# Designing an antibody Fv against an ASCH domain

The target is an ASCH domain-containing protein from a Candidatus Pacearchaeota archaeon.

Target sequence: MSESILRFAKGYKESIERGEKKITIRKGIVKDIFPYSLQRTNLGFLLKIKSVLYTTFGRVPISDYKDDGFKTHIELMQKMGEFYTDVVLEDMCTVIRFEKGG

Starting Fv, numbered sequentially along each chain: VH: QVQLVQSGSELKKPGASVKVSCKASGYTRTGYKINWVRQAPGQGLEWMGWIWNSIGKPTYAQGFTGRFVFSLDTSVSTAYLQISSLKAEDTAVYYCARLNILIDDEGDPVRRMDVWGQGTTVTVSS VL: DIQMTQSPSTLSASVGDRVTITCRASQSIDSLVAWYQQKPGKAPKLLIYKASTLQSGVPSRFSGSGSGTEFTLTISSLQPDDFATYYCQQTENDKGTFGQGTKLEIK

Predicted structure:
């Protein structure tokens, strides 16, 4: 189990609990989250990590951002702009797939 | 340290156009949102909208969807506000400001305009 | 859009006074409000964000409180440098609208 806490805005709690939100895309390289591990969150439950992909925002696979509810890379970037002061398509990101654990 | 430096004051006649620049210095990235804020003489701050390179399309507040055009030249880290068909009511100080976002301990974004340009006075008179 | 309403529009006070400026949001914004100070001819200066967190370098006589729809900025003991206009701003989203301002004048 990772010692770090993966933080989500409060509005995501129910959608994660229902299995509707199953991906998070983070700016930078998240090194302490591993496939097939249990990950602590600020939402009062654990996540079971399915996969971790390092890429750039502009190269996030279509299936990944569509599974996260975005129709286009532009929609993905609009959401990233809600969380990051400074973010461009060329920035590295970490695509984390998960499900509610235990 | 990021600074926003704006172009100098402008005196214009009704019907003319003006283009105000806002150059980021001490920082070369343009992945942040530049907001424009208007302040008419003796009046309060009025948010006009923002432009952001990463989606290529500006966002305008209600009431600013016509004669006001935001643009960005990333090669010189400069945002622009262009106002066409100037009216006396456009007389104001125009500020640019950076939106800064901090993720709090609960995972929520916390927004603030932490860096402001010095303002550009546009005066429109007959 | 979220509208912010400040009161009072003008406040007269003396050095040493405790003053309170209020801001009301048209809908709940949790604690997502920022406060700015503006002196004549100058750009606004950030004082407080997330309702109660002081920006670095802001004197401790400034404080903020509130959540939901009601927010306050308090100056515990006015100094000559504090006579200015104060603005709240909703920061729940990136369309950050301002209150109309409160001018704090010397009595």
């Amino acid at each position: 189990m990772s010692e770090s806490i993966l933080r989500f805005a409060k509005g995501y709690k129910e959608s994660i609990e229902r299995g509707e939100k199953k991906i998070t895309i983070r700016k930078g390289i998240v090194k302490d989250i591993f496939p097939y591990s249990l990950q602590r969150t600020n939402l009062g439950f654990l996540l079971k990590i399915k996969s971790v992909l390092y890429t750039t925002f502009g190269r996030v696979p279509i299936s990944d951002y569509k599974d996260d509810g975005f129709k286009t890379h532009i929609e993905l970037m609009q959401k990233m702009g809600e969380f990051y002061t400074d973010v461009v398509l060329e920035d590295m990101c970490t695509v984390i797939r998960f499900e509610k654990g235990g | 340290q990021v600074q926003l430096v704006q172009s100098g004051s402008e005196l214009k006649k009704p019907g003319a156009s003006v283009k105000v620049s806002c150059k980021a210095s001490g920082y070369t990235r343009t992945g942040y949102k530049i907001n424009w804020v208007r302040q008419a003489p003796g009046q309060g701050l009025e948010w006009m909208g923002w432009i952001w390179n990463s989606i290529g399309k500006p966002t305008y507040a209600q009431g600013f969807t016509g004669r006001f055009v935001f643009s960005l030249d990333t090669s010189v880290s400069t945002a622009y506000l262009q106002i066409s068909s100037l009216k006396a009511e456009d007389t104001a100080v125009y500020y640019c400001a950076r939106l800064n976002i901090l993720i709090d301990d609960e995972g929520d974004p916390v927004r603030r305009m932490d860096v402001w340009g010095q303002g550009t006075t546009v005066t429109v008179s007959s | 859009d979220i509208q912010m309403t400040q009161s009072p529009s003008t406040l007269s006070a003396s050095v040493g006074d405790r003053v309170t400026i209020t801001c009301r949001a048209s809908q709940s914004i949790d604690s997502l409000v920022a406060w700015y100070q503006q002196k004549p001819g100058k750009a606004p200066k950030l004082l407080i964000y997330k309702a109660s967190t002081l920006q670095s370098g802001v004197p401790s006589r400034f404080s903020g409180s509130g959540s939901g729809t009601e927010f306050t900025l308090t100056i515990s003991s006015l100094q000559p440098d504090d006579f200015a206009t104060y603005y709240c701003q909703q920061t729940e989203n990136d369309k950050g609208t301002f209150g109309q301002g409160t001018k704090l004048e010397i009595k």

All structures and binding effects described here come from computation, not measurement.

## The heavy-chain loops

The first mutant changes heavy-chain N to G at position 100, in CDR-H3, and is predicted to strengthen binding. Both residues only graze target T85, but heavy-chain R98 now rests against T85, and heavy-chain D108 against target A9. Glycine may give the loop room to settle. This mutant becomes the incumbent, the best design so far.

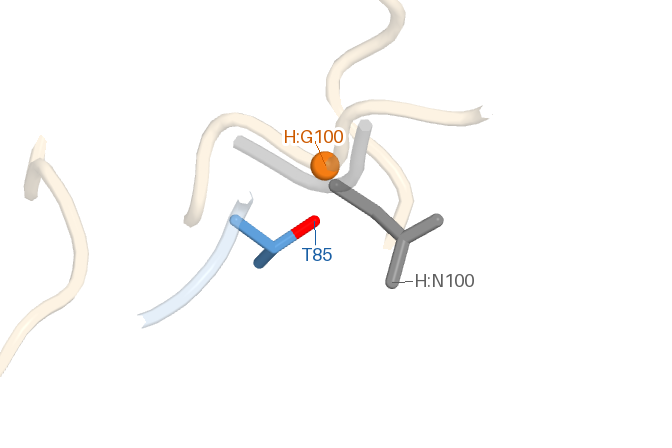
Heavy-chain N to G at position 100 near target T85, with the old side chain gray, the new one orange and target residues blue. Here and below, any dashes link polar atoms that lie close in one sampled model; the text follows the consensus of the predictions, so the two can differ.

Next come four heavy-chain changes: Y to V at position 27, G to M at 31, I to L at 103 and P to H at 109. The mutant badly underperforms in silico, with no reliable placement on the target. In the incumbent, Y27 and the G31 backbone hydrogen-bond to target D86, while I103 and P109 lie against target F83. Disturbing either patch could be responsible.

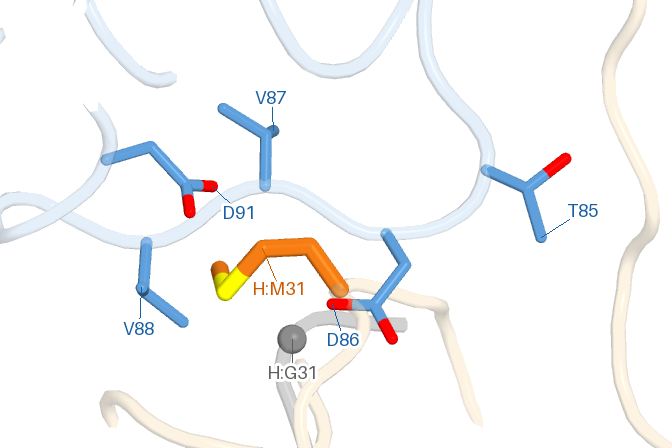
Heavy-chain G to M at position 31, overlaid on the earlier pose near target D86 and V87.

Another heavy-chain mutant combines W to F at position 52, N to A at 53, I to Y at 55 and D to N at 108. It outperforms the incumbent in silico. In CDR-H2, I55 lay against target I74 and Q78; Y55 instead meets target M77 and L89, and its hydroxyl hydrogen-bonds to the backbone of target V87 and L89. Its own backbone bonds to target Q78.

Heavy-chain F52 keeps target G81 and V87 while trading M77 for Q78, position 53 stays free of lasting contacts, and N108 loses the bond to the target K10 backbone. The tyrosine is a plausible contributor, but is not isolated here. All four changes carry forward.

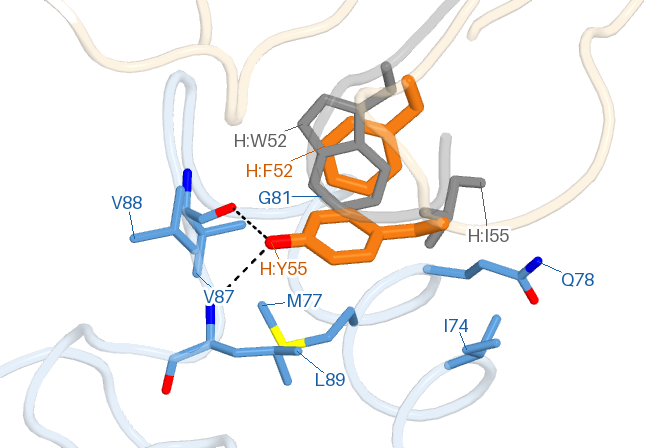
Heavy-chain I to Y at position 55 and W to F at 52, with target M77, Q78, V87 and L89.

Changing heavy-chain K to G at position 33, G to A at 56 and D to E at 105 is predicted to weaken binding sharply. No dependable pose emerges. Previously, K33 and G56 skimmed the target's helical surface, and the D105 backbone bonded to target R7. Adding or removing a glycine may reshape a loop, though the cause is unresolved.

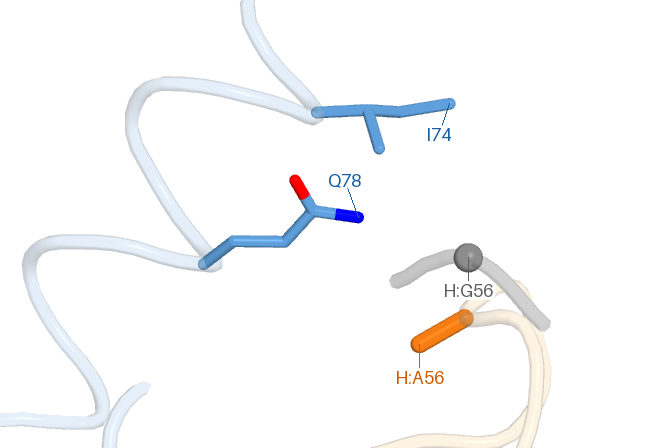
Heavy-chain G to A at position 56, overlaid on the earlier pose near target I74 and Q78.

With heavy-chain Y to G at position 32, F to L at 52 and G to T at 107, the design greatly underperforms in silico. Its placement is uncertain. The changes remove one ring from target D86 and another from target Q78, G81 and V87, so lost aromatic surface is a possible explanation. Threonine could also crowd the target's R7 loop.

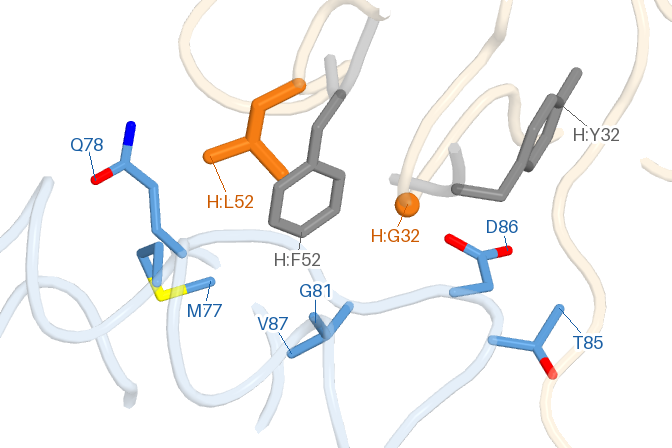
Heavy-chain F to L at position 52 and Y to G at 32, with target G81, D86 and V87.

A lone heavy-chain change, K to V at position 57, is predicted to weaken binding severely. The complex cannot be modelled reliably, although K57 had no persistent contact with the target. Contacts do not explain this result; a beta-branched residue may alter the shape of CDR-H2.

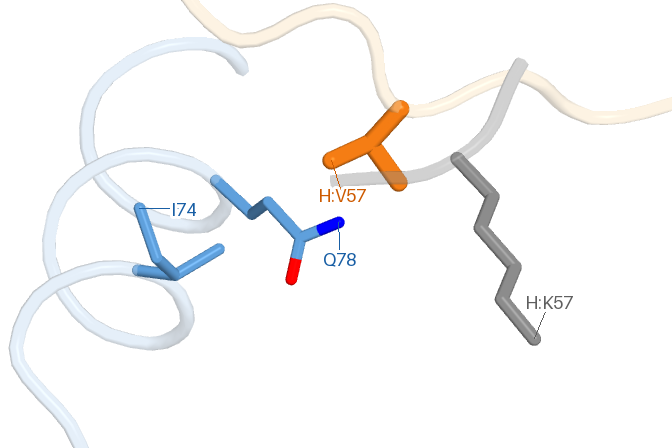
Heavy-chain K to V at position 57, with target I74 and Q78.

Heavy-chain R to S at position 98, E to Q at 106 and R to Y at 111 together underperform by a wide margin in silico. The binding pose is unresolved. In the incumbent, R98 leans on target T85, the E106 backbone bonds to target N42, and R111 brushes target E82. Removing three charges might unsettle CDR-H3.

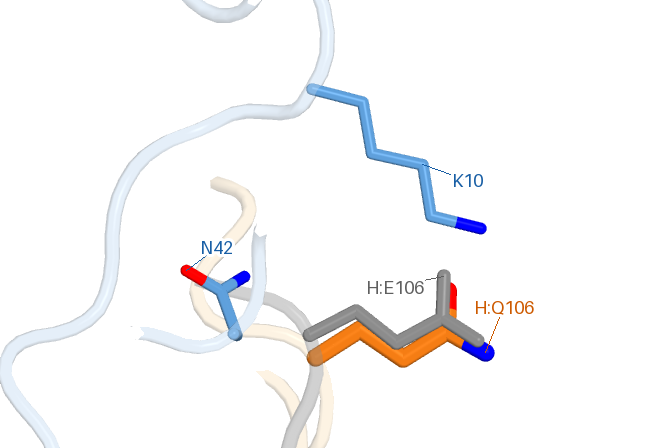
Heavy-chain E to Q at position 106, overlaid on the earlier pose near target K10 and N42.

The next mutant changes heavy-chain F to W at position 52, A to P at 53, L to I at 99 and G to H at 100. It is predicted to weaken binding. W52 regains target M77 and H100 presses against target T85, but heavy-chain I101 loses its contact with target E82. Extra bulk may shift CDR-H3, or proline may constrain CDR-H2. Added contacts need not improve a design.

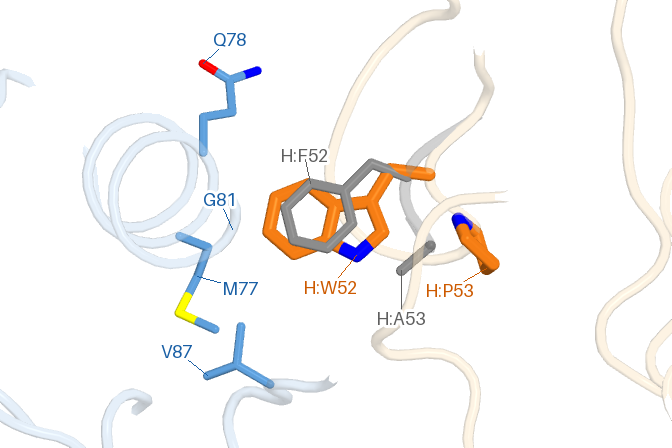
Heavy-chain F to W at position 52 and A to P at 53, with target M77, Q78, G81 and V87.

## CDR-H2 and CDR-H3 at the target surface

Heavy-chain Y to F at position 55, made alone, is predicted to weaken binding greatly. The ring still touches target M77 and L89, but the hydrogen bonds to target Q78, V87 and L89 disappear. Since only the hydroxyl is removed, it probably anchors the ring to the target backbone and positions the loop.

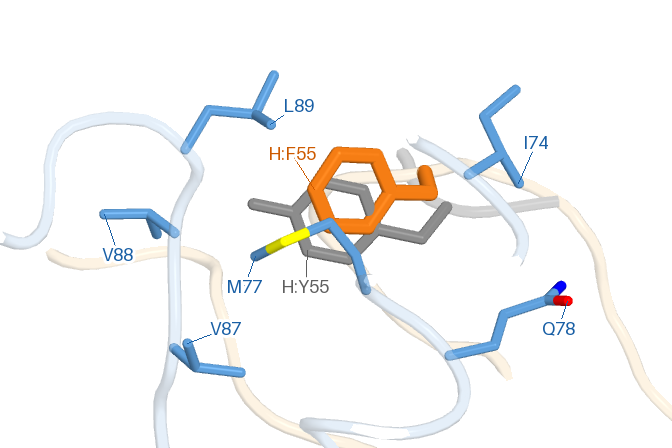
Heavy-chain Y to F at position 55, with target M77, Q78, V87 and L89.

When the heavy-chain change is instead Y to N at position 55, the mutant falls far short of the incumbent in silico. No trustworthy pose is found. Asparagine can hydrogen-bond, but it is probably too short to reach the target backbone as tyrosine does, and it has no ring to cover target M77 and L89.

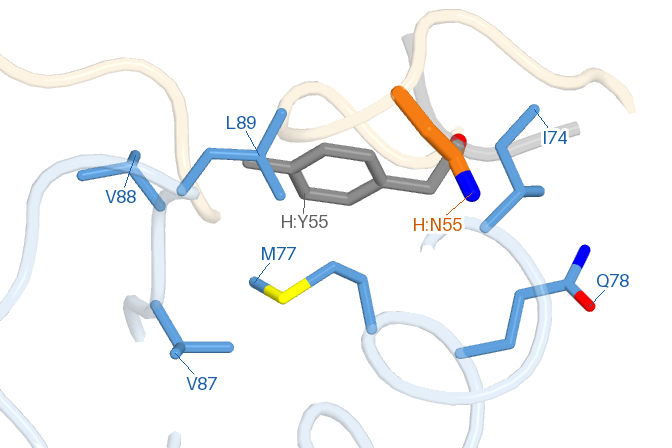
Heavy-chain Y to N at position 55, with target M77, V87 and L89.

A mutant with heavy-chain Y to A at position 27, G to Q at 56 and G to D at 107 underperforms in silico. D107 gains a salt bridge to target R7 and a hydrogen bond to target N42. However, A27 no longer reaches target D86, heavy-chain Y55 loses target M77 and Q78, and heavy-chain F52 also loses Q78. These losses may outweigh the new charge pair.

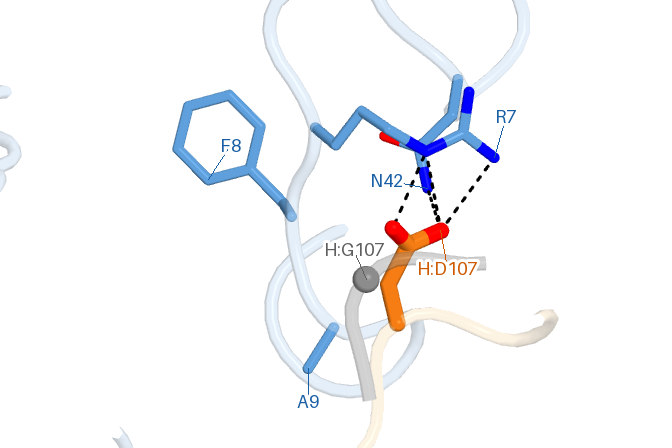
Heavy-chain G to D at position 107, with target R7 and N42.

Combining heavy-chain Y to F at position 55 with I to V at both 101 and 103 is predicted to weaken binding substantially. F55 lies against target I74 and M77 without the tyrosine's hydrogen bonds. V101 loses target E82, while V103 retains target F83. The position 55 change is already costly alone, so the valines cannot be judged separately.

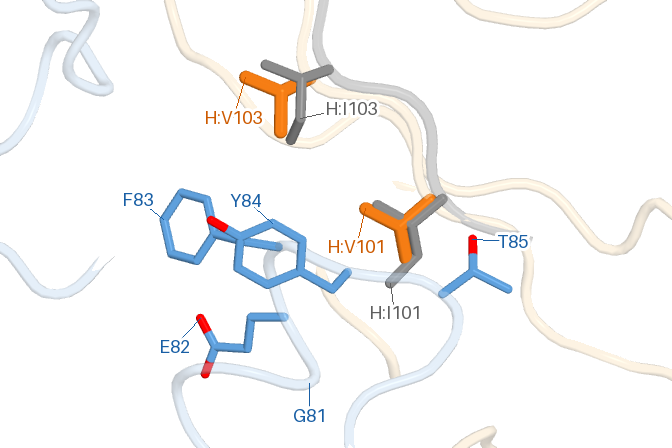
Heavy-chain I to V at positions 101 and 103, with target E82, F83, Y84 and T85.

## The heavy-chain and light-chain sides of the site

Heavy-chain G to N at position 107 and N to I at 108 are paired with light-chain D to E at position 94. In silico, the mutant underperforms heavily. N107 gains a bond to the target R7 backbone, but heavy-chain E106 loses its bond to target N42. Light-chain E94 also comes near target E82, where like charges may repel.

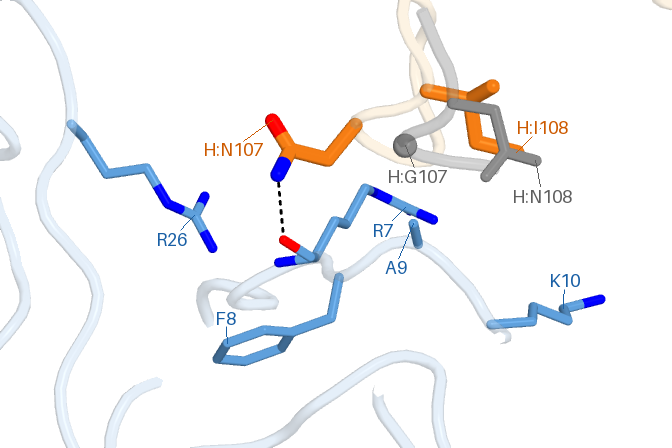
Heavy-chain G to N at position 107 and N to I at 108, with target R7, F8, A9 and K10.

Three heavy-chain changes, Y to I at position 55, L to E at 99 and G to L at 100, are predicted to weaken binding drastically. The model offers no credible pose. Isoleucine, the starting residue at 55, lacks the anchoring hydroxyl, and the other changes add charge and bulk beside target T85. Any of them could contribute.

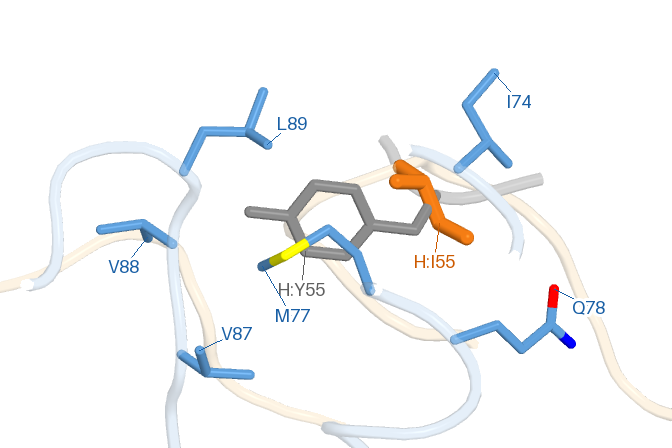
Heavy-chain Y to I at position 55, with target M77, Q78, V87 and L89.

Light-chain L to F at position 32, E to D at 92 and K to R at 95 together outperform the incumbent in silico. None of the old residues engaged the target consistently. Now D92, in CDR-L3, forms a salt bridge with target K10, and F32, in CDR-L1, grazes the same lysine; R95 makes no lasting contact. Charge pairing is a plausible reason for the gain, though it is not isolated. All three changes carry forward.

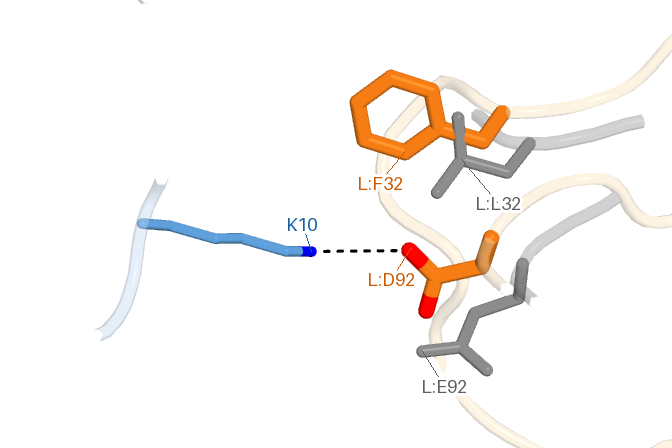
Light-chain E to D at position 92 and L to F at 32, with target K10.

Heavy-chain L to T at position 102 leaves predicted binding essentially unchanged. Neither residue holds a contact with the target, which may explain the tolerance. Elsewhere, heavy-chain Y55 gains target I74 and heavy-chain I101 loses target E82. The incumbent stays.

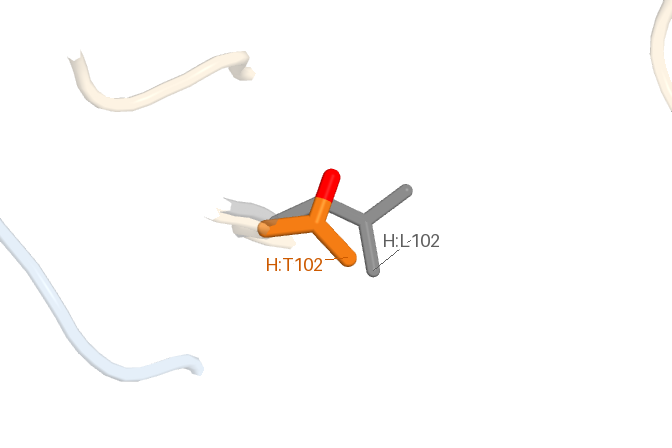
Heavy-chain L to T at position 102, with no target residue close enough to draw.

## The complete interface

The best design carries heavy-chain F52, A53, Y55, G100 and N108, with light-chain F32, D92 and R95. It far outperforms the starting Fv in silico, although its modelled interface has only moderate confidence.

Final sequence: VH: QVQLVQSGSELKKPGASVKVSCKASGYTRTGYKINWVRQAPGQGLEWMGWIFASYGKPTYAQGFTGRFVFSLDTSVSTAYLQISSLKAEDTAVYYCARLGILIDDEGNPVRRMDVWGQGTTVTVSS VL: DIQMTQSPSTLSASVGDRVTITCRASQSIDSFVAWYQQKPGKAPKLLIYKASTLQSGVPSRFSGSGSGTEFTLTISSLQPDDFATYYCQQTDNDRGTFGQGTKLEIK

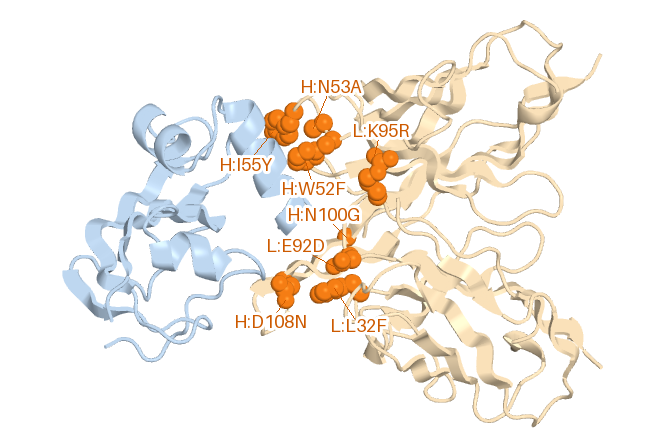
The final complex, with the target pale blue, the binder pale orange and side chains that differ from the start as orange spheres.

The predictions favor tyrosine at heavy-chain 55, with its ring against target M77 and L89 and its hydroxyl bonded to the L89 backbone. They also favor glycine over asparagine at heavy-chain 100, and keeping K57 over valine. These preferences rest on single changes.

The remaining guidance comes from modelled contacts and combined changes. Target D86 is met by heavy-chain aromatics Y27 and Y32, the G31 backbone and positively charged R29, which also pairs with target D91. The target's G81 to V87 stretch suits nonpolar heavy-chain residues: F52 at G81 and V87, I101 along E82 to T85, and I103 and P109 at F83. Target K10 pairs with acidic light-chain D30 and D92.

The predictions argue against removing the hydroxyl or ring at heavy-chain 55. More tentatively, they discourage stripping the aromatics around target D86, enlarging the heavy-chain glycines at 31, 56, 100 and 107, and bringing negative charge near target E82.